User: The target is VapA, a putative virulence associated protein from Xenorhabdus: MIDAINENEIKVQALKVFSKEMQGKLEQNKLDEIYKKFLLGEKGYAYKSRPYITSYVFYTHVELAVSNGFIFIGHGNVVDSPGSGSYWGKLYAKDFDKLRANTDSFWYISDLTSGIFLFFDLNSTLLANFVGFGISSVLSSGTGYGSWSSVH

The starting design is a 91-residue minibinder: NLLKKLMKKAIKLLKELLPFMKKKDKKMAKEKIKLMKADPTKKTYSKAFNFVVKFVTKHDDEDDEEDKKMLKVAQKIIKTAYKVIQELKKQ

Folding the sequences together gives this model.
């Protein structure tokens, strides 16, 4: 297993992909801010979380259930083969109430055995991140929109 | 050769996953193994690959030592099957 595998290595690779995809779409100072928060910043509180991803070629569905009884549901337009996946890991947020109230968009990267999700407000400020491992046949990255709700 | 080795490994690993499955899933997995042996193509390996992913996604108990063992075997299957599919694409 990859218990002690360098989480920072996975994060650095994800940031390289994110930066390339967001070039020309976000100002450089915003990209630098996201980099600082995601790789170098304090993580905040850790919440057990289980994301699920499903790809329908031109449409990607994401669900991210958190152990505190909330779920994120999001959608993106990513060109990829049909498939699905799930990961186990931690959602890190400094302020979960702020996260669930202000999340506008997300970015993800899914690989065979690891996955990362970034959550943003309307100003592209990083509100939270998920890092985890699992299994997926969806090998893609992209942006989308979504929101949090209670699973009560 | 490399492809033959990868194919044998993928089948061996899928067989190692069988003890974690209930009767219905075990029957489906055995059918995937049969097809992988009889018709070793991108299609049969892709179907086995996706079957394993779907099987794992049905499991919710991350603290169970049994599920941790299952996940490790499943991850090895996925990595191996992906390599097989990539090698078959070169042909």

How does it sit on the target?

Model: Every verdict on binding here comes from scoring the interface of a predicted structure, so both structures and outcomes are computed, not measured.

The binder lays helices 3 and 4 across strands and loops of VapA. From helix 3, F49 meets target L112 and S137, V53 meets I135 and S136, and V56 meets W88 and I135. From helix 4, L71 rests on target W88, F133 and G134, I78 on L112 and I135, and Y82 on L112 and L139. In the connecting loop, binder D60 and D63 form salt bridges with target R50 and K48, respectively.

User: What does the first step, V to S at position 56, do?

Model: Predicted binding is reduced. Valine lies against target W88 and I135, while the smaller, polar serine keeps only I135. Losing nonpolar contact with the tryptophan probably contributes, and binder N50 also loses its hydrogen bond to target S137. V56 stays.

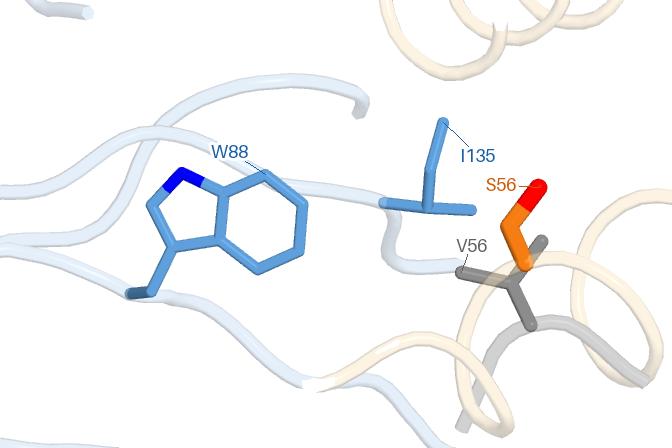
V to S at position 56, with the old side chain in gray, the new one in orange, and target W88 and I135 in blue. Each close-up shows one of several predicted models, with close polar atoms joined by dashes; the discussion ignores those that don't recur across predictions.

User: And Y to N at position 82?

Model: This replacement is predicted to be neutral. Asparagine keeps the tyrosine's contact with target L112 but not L139. The loop contacts shift too: binder D61 gains a salt bridge to target R50, while binder D63 loses its own to target K48. These changes may offset one another, and Y82 is kept.

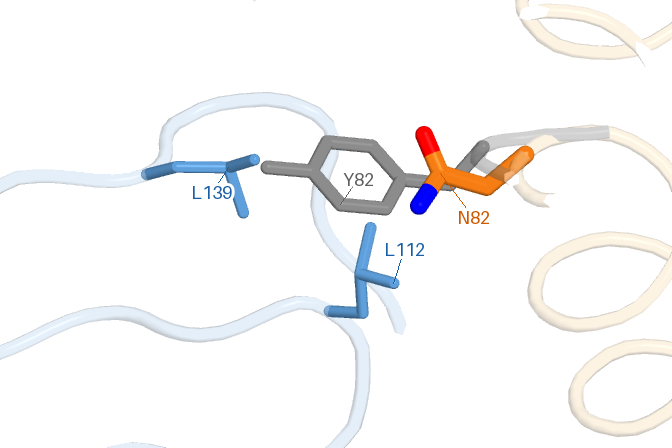
Y to N at position 82, beside target L112 and L139.

User: What about K to I at position 79?

Model: Predicted binding is essentially unchanged. This helix 4 lysine leans on target T113, whereas isoleucine only grazes L112 and T113, suggesting that the lysine's contact matters little. The replacement is not adopted.

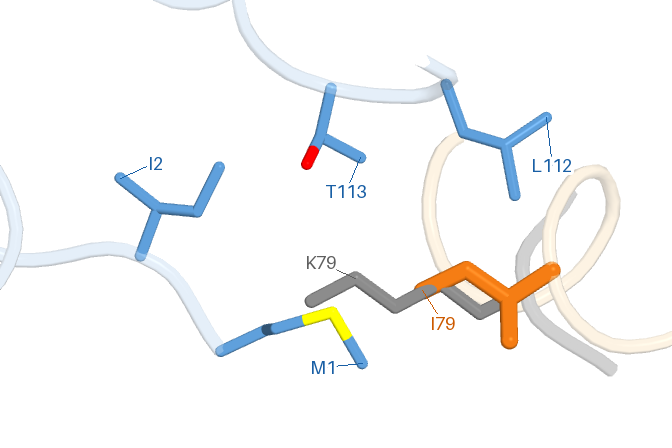
K to I at position 79, with target M1, I2, L112 and T113.

User: How does I to W at position 78 fare?

Model: It scores far below the starting design and is dropped. Isoleucine fits against target L112 and I135, but with tryptophan the binder cannot be placed reliably. The double ring is probably too bulky for that space.

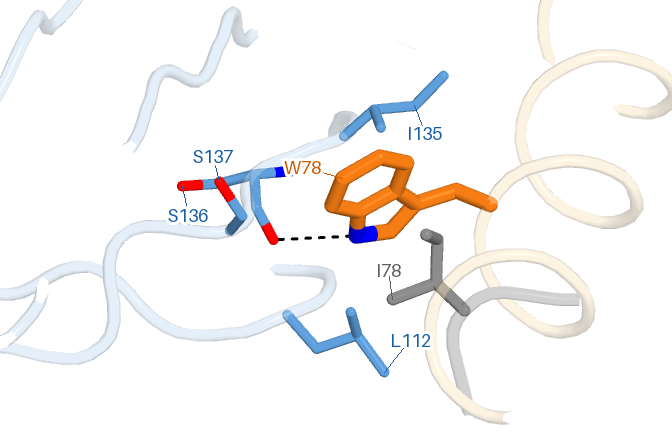
I to W at position 78, with target L112, I135, S136 and S137.

User: And I to F at position 78?

Model: This also underperforms badly in silico and is discarded. The pose is again uncertain, so no new contacts can be read. Phenylalanine is hydrophobic enough for target L112 and I135, which points to size or shape as the problem.

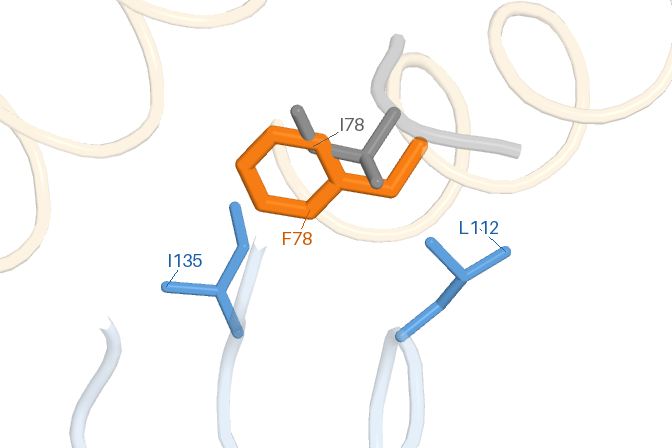
I to F at position 78, with the variant laid onto the earlier pose beside target L112 and I135.

User: What about I to V at position 78?

Model: Predicted binding is improved, making this the best design so far. Valine, one carbon smaller, keeps target I135 and lets go of L112, and the hydrogen bond from binder N50 to target S137 disappears. Those losses do not explain the gain, though together with the aromatic results they suggest that a compact side chain lets helix 4 settle more comfortably.

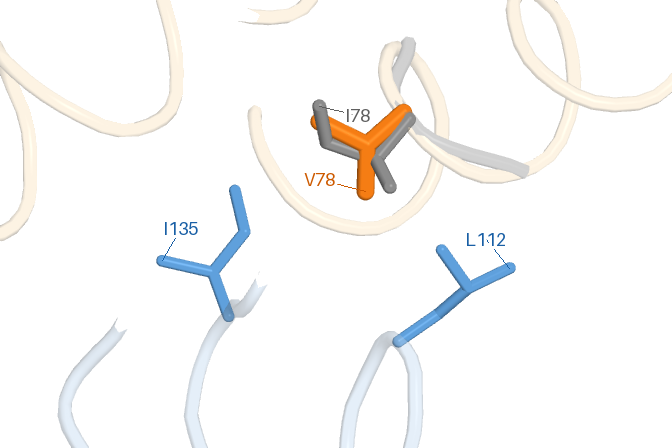
I to V at position 78, next to target L112 and I135.

User: With V78 in place, what does D to E at position 60 do?

Model: It scores about level with the best design so far. In that design, the loop aspartate only brushes target R50, Y52 and W88. Glutamate keeps the charge and makes a backbone hydrogen bond with R50, apparently to little effect, so it is not carried forward.

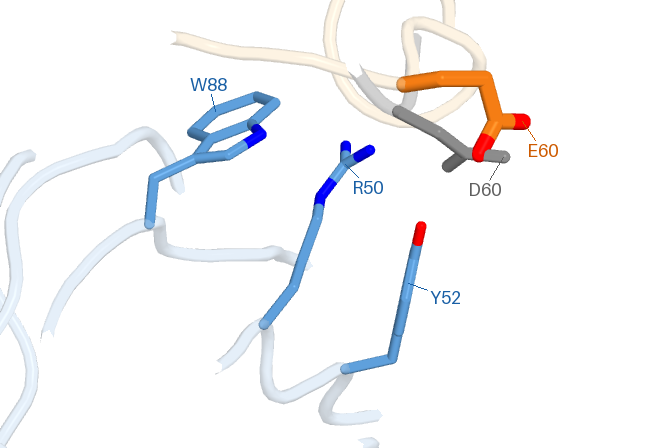
D to E at position 60, near target R50, Y52 and W88.

User: And V to M at position 52?

Model: This step is predicted to be strongly deleterious. The helix 3 valine hardly reaches target I135, yet methionine leaves the complex without a dependable pose. The longer chain may crowd the interface or disturb the binder's own helix packing. V52 stays.

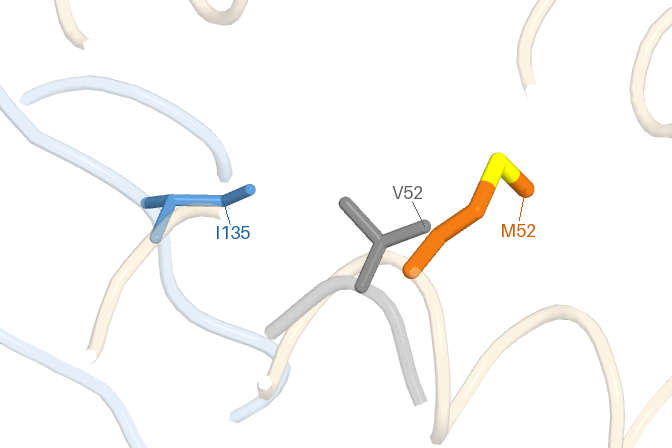
V to M at position 52, with the variant laid onto the earlier pose near target I135.

User: What happens with D to F at position 60?

Model: The modelled interaction gets much stronger, and this becomes the best design so far. Where aspartate makes only glancing contacts, phenylalanine rests against target W88, whose broad ring plausibly suits an aromatic partner. Binder N50 and T57 also gain hydrogen bonds to target S137 and S86, respectively. In exchange, binder H59 loses its backbone hydrogen bond with target R50, and binder L71 loses target W88 and G134.

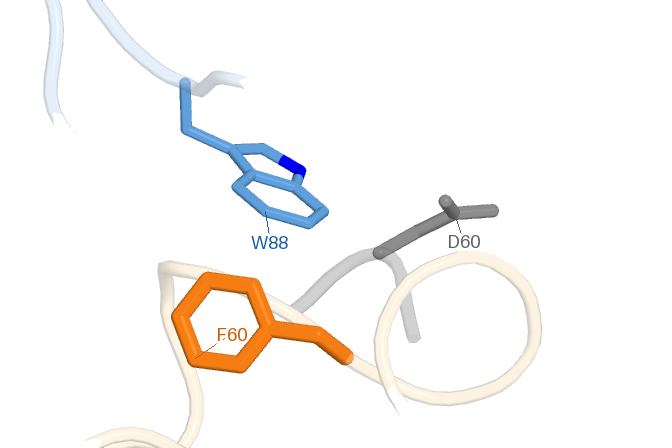
D to F at position 60, with the old binder laid onto the new pose beside target W88.

User: How about Y to H at position 82?

Model: Predicted binding is about the same, so tyrosine remains. Histidine reaches both target L112 and L139, and its ring seems an adequate stand-in. Added contacts from binder F60 to target F133 and from binder K68 to target M1 bring no clear benefit.

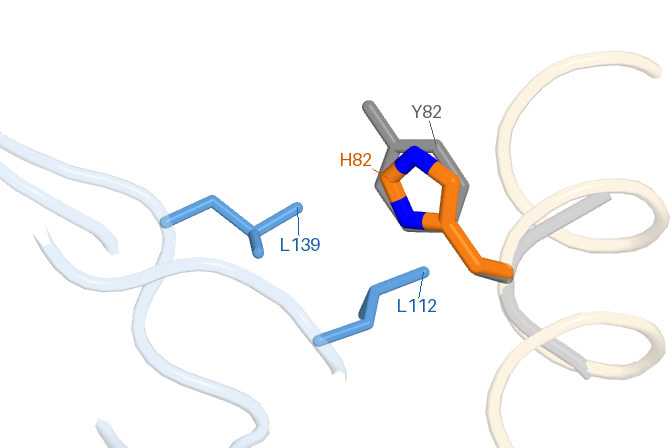
Y to H at position 82, with target L112 and L139.

User: And F to L at position 60?

Model: Leucine scores below the best design so far, and F60 is retained. Both side chains touch target W88, so the contacts alone do not explain the difference. A flat ring may cover the tryptophan better than a branched aliphatic chain does.

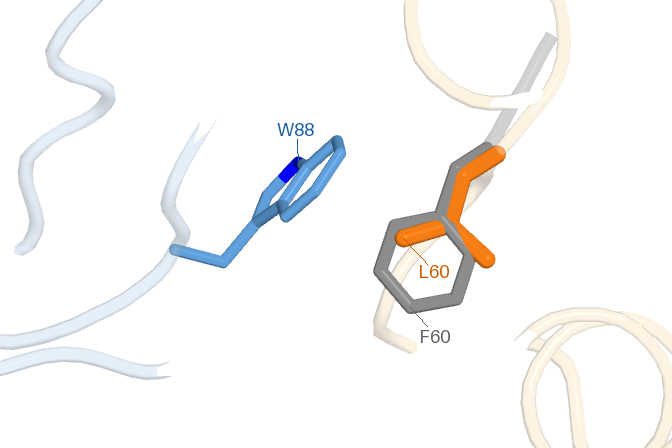
F to L at position 60, beside target W88.

User: What does E to R at position 62 do?

Model: The charge reversal is predicted to be neutral and is not adopted. Both loop residues lie against target W88, and arginine adds hydrogen bonds to the backbone of target S49 and G89. The shared W88 contact may matter more than the sign of the charge.

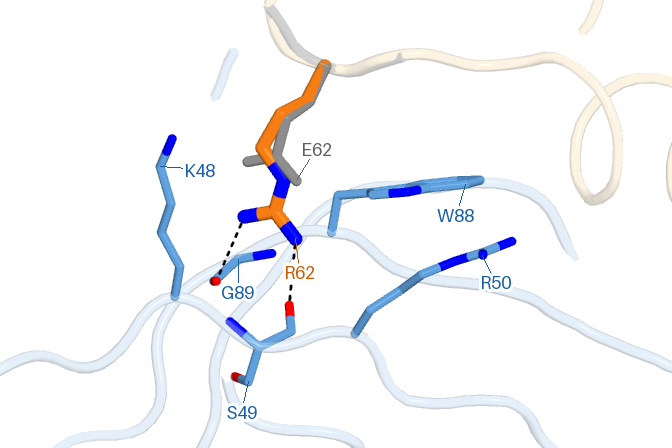
E to R at position 62, among target K48, S49, R50, W88 and G89.

User: What about A to R at position 74?

Model: Predicted binding is sharply reduced. This helix 4 alanine sits just within reach of target I135, and the arginine variant yields no trustworthy pose. There is probably no room for a long, charged side chain beside that hydrophobic residue, so A74 stays.

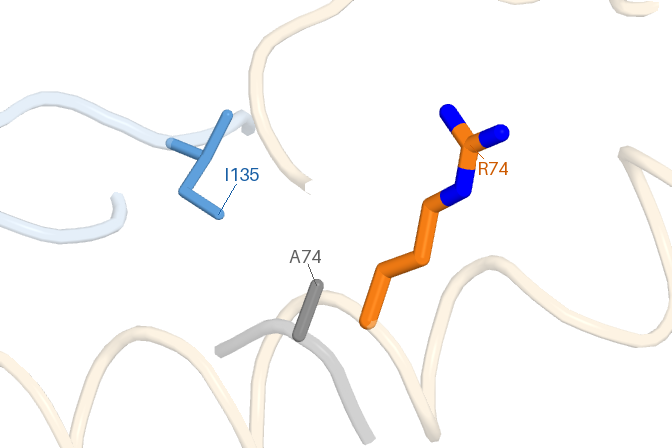
A to R at position 74, with the variant laid onto the earlier pose near target I135.

User: And Y to G at position 82?

Model: The modelled interaction gets much weaker, and Y82 is kept. Glycine gives up target L112 and L139 and finds no lasting contact. Since the tolerated asparagine and histidine both keep L112, that contact may be the important one. Glycine's flexibility could also loosen helix 4.

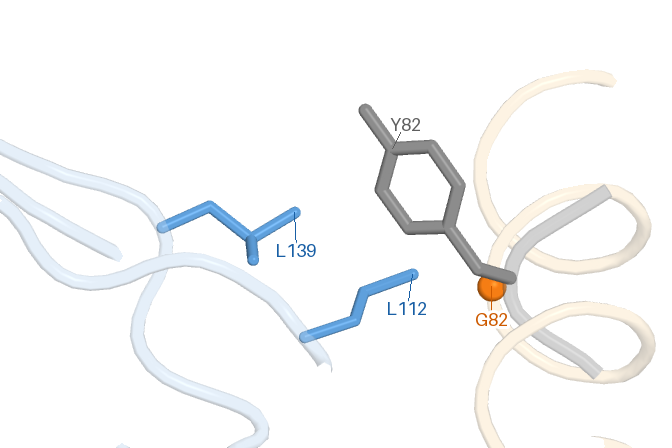
Y to G at position 82, with target L112 and L139.

User: How does F to M at position 49 fare?

Model: It outperforms the best design so far in silico and is carried forward. Phenylalanine touches target L112 and S137, whereas methionine keeps only S137, and binder V78 now reaches target L112. The slimmer, flexible side chain may make room for helix 4 to close in.

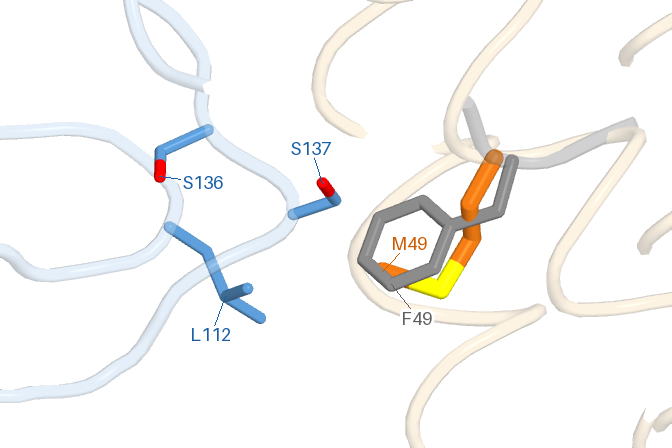
F to M at position 49, near target L112, S136 and S137.

User: Which design is best overall?

Model: The one combining I to V at position 78, D to F at position 60 and F to M at position 49. It scores far above the starting design, and its interface is predicted with confidence.

Its sequence is: NLLKKLMKKAIKLLKELLPFMKKKDKKMAKEKIKLMKADPTKKTYSKAMNFVVKFVTKHFDEDDEEDKKMLKVAQKIVKTAYKVIQELKKQ

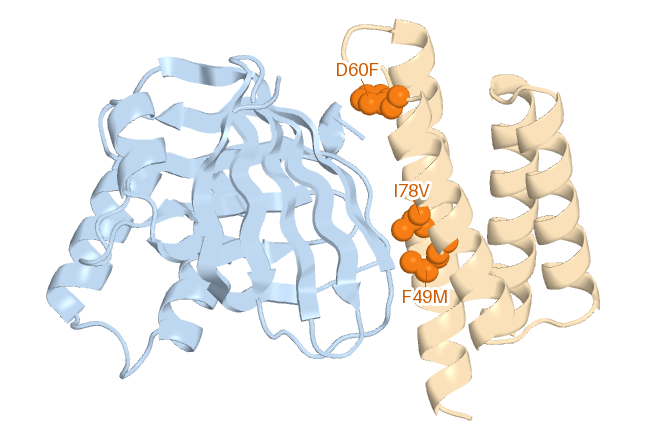
The final complex, with the target in pale blue, the binder in pale orange, and the side chains that differ from the start as orange spheres.

User: What does this target want from a binder?

Model: The predictions favor compact hydrophobic side chains around target I135, supplied by binder V53, V56 and V78, and an aromatic ring at binder position 60 against target W88 and F133. They prefer methionine to phenylalanine at position 49, and at position 82 they favor a side chain that reaches target L112, whether tyrosine, histidine or asparagine.

Around this core, binder N50, T57 and Q75 hydrogen bond to target S137, S86 and the G134 backbone, respectively, though no step tests them directly. Binder E62 and D63 pair with target K48, but position 62 tolerates arginine, just as position 79 tolerates isoleucine.

On the binder, the predictions argue against serine at 56, leucine in place of phenylalanine at 60, and especially glycine at 82. They also strongly disfavor added bulk near target I135, whether an aromatic ring at 78, methionine at 52 or arginine at 74.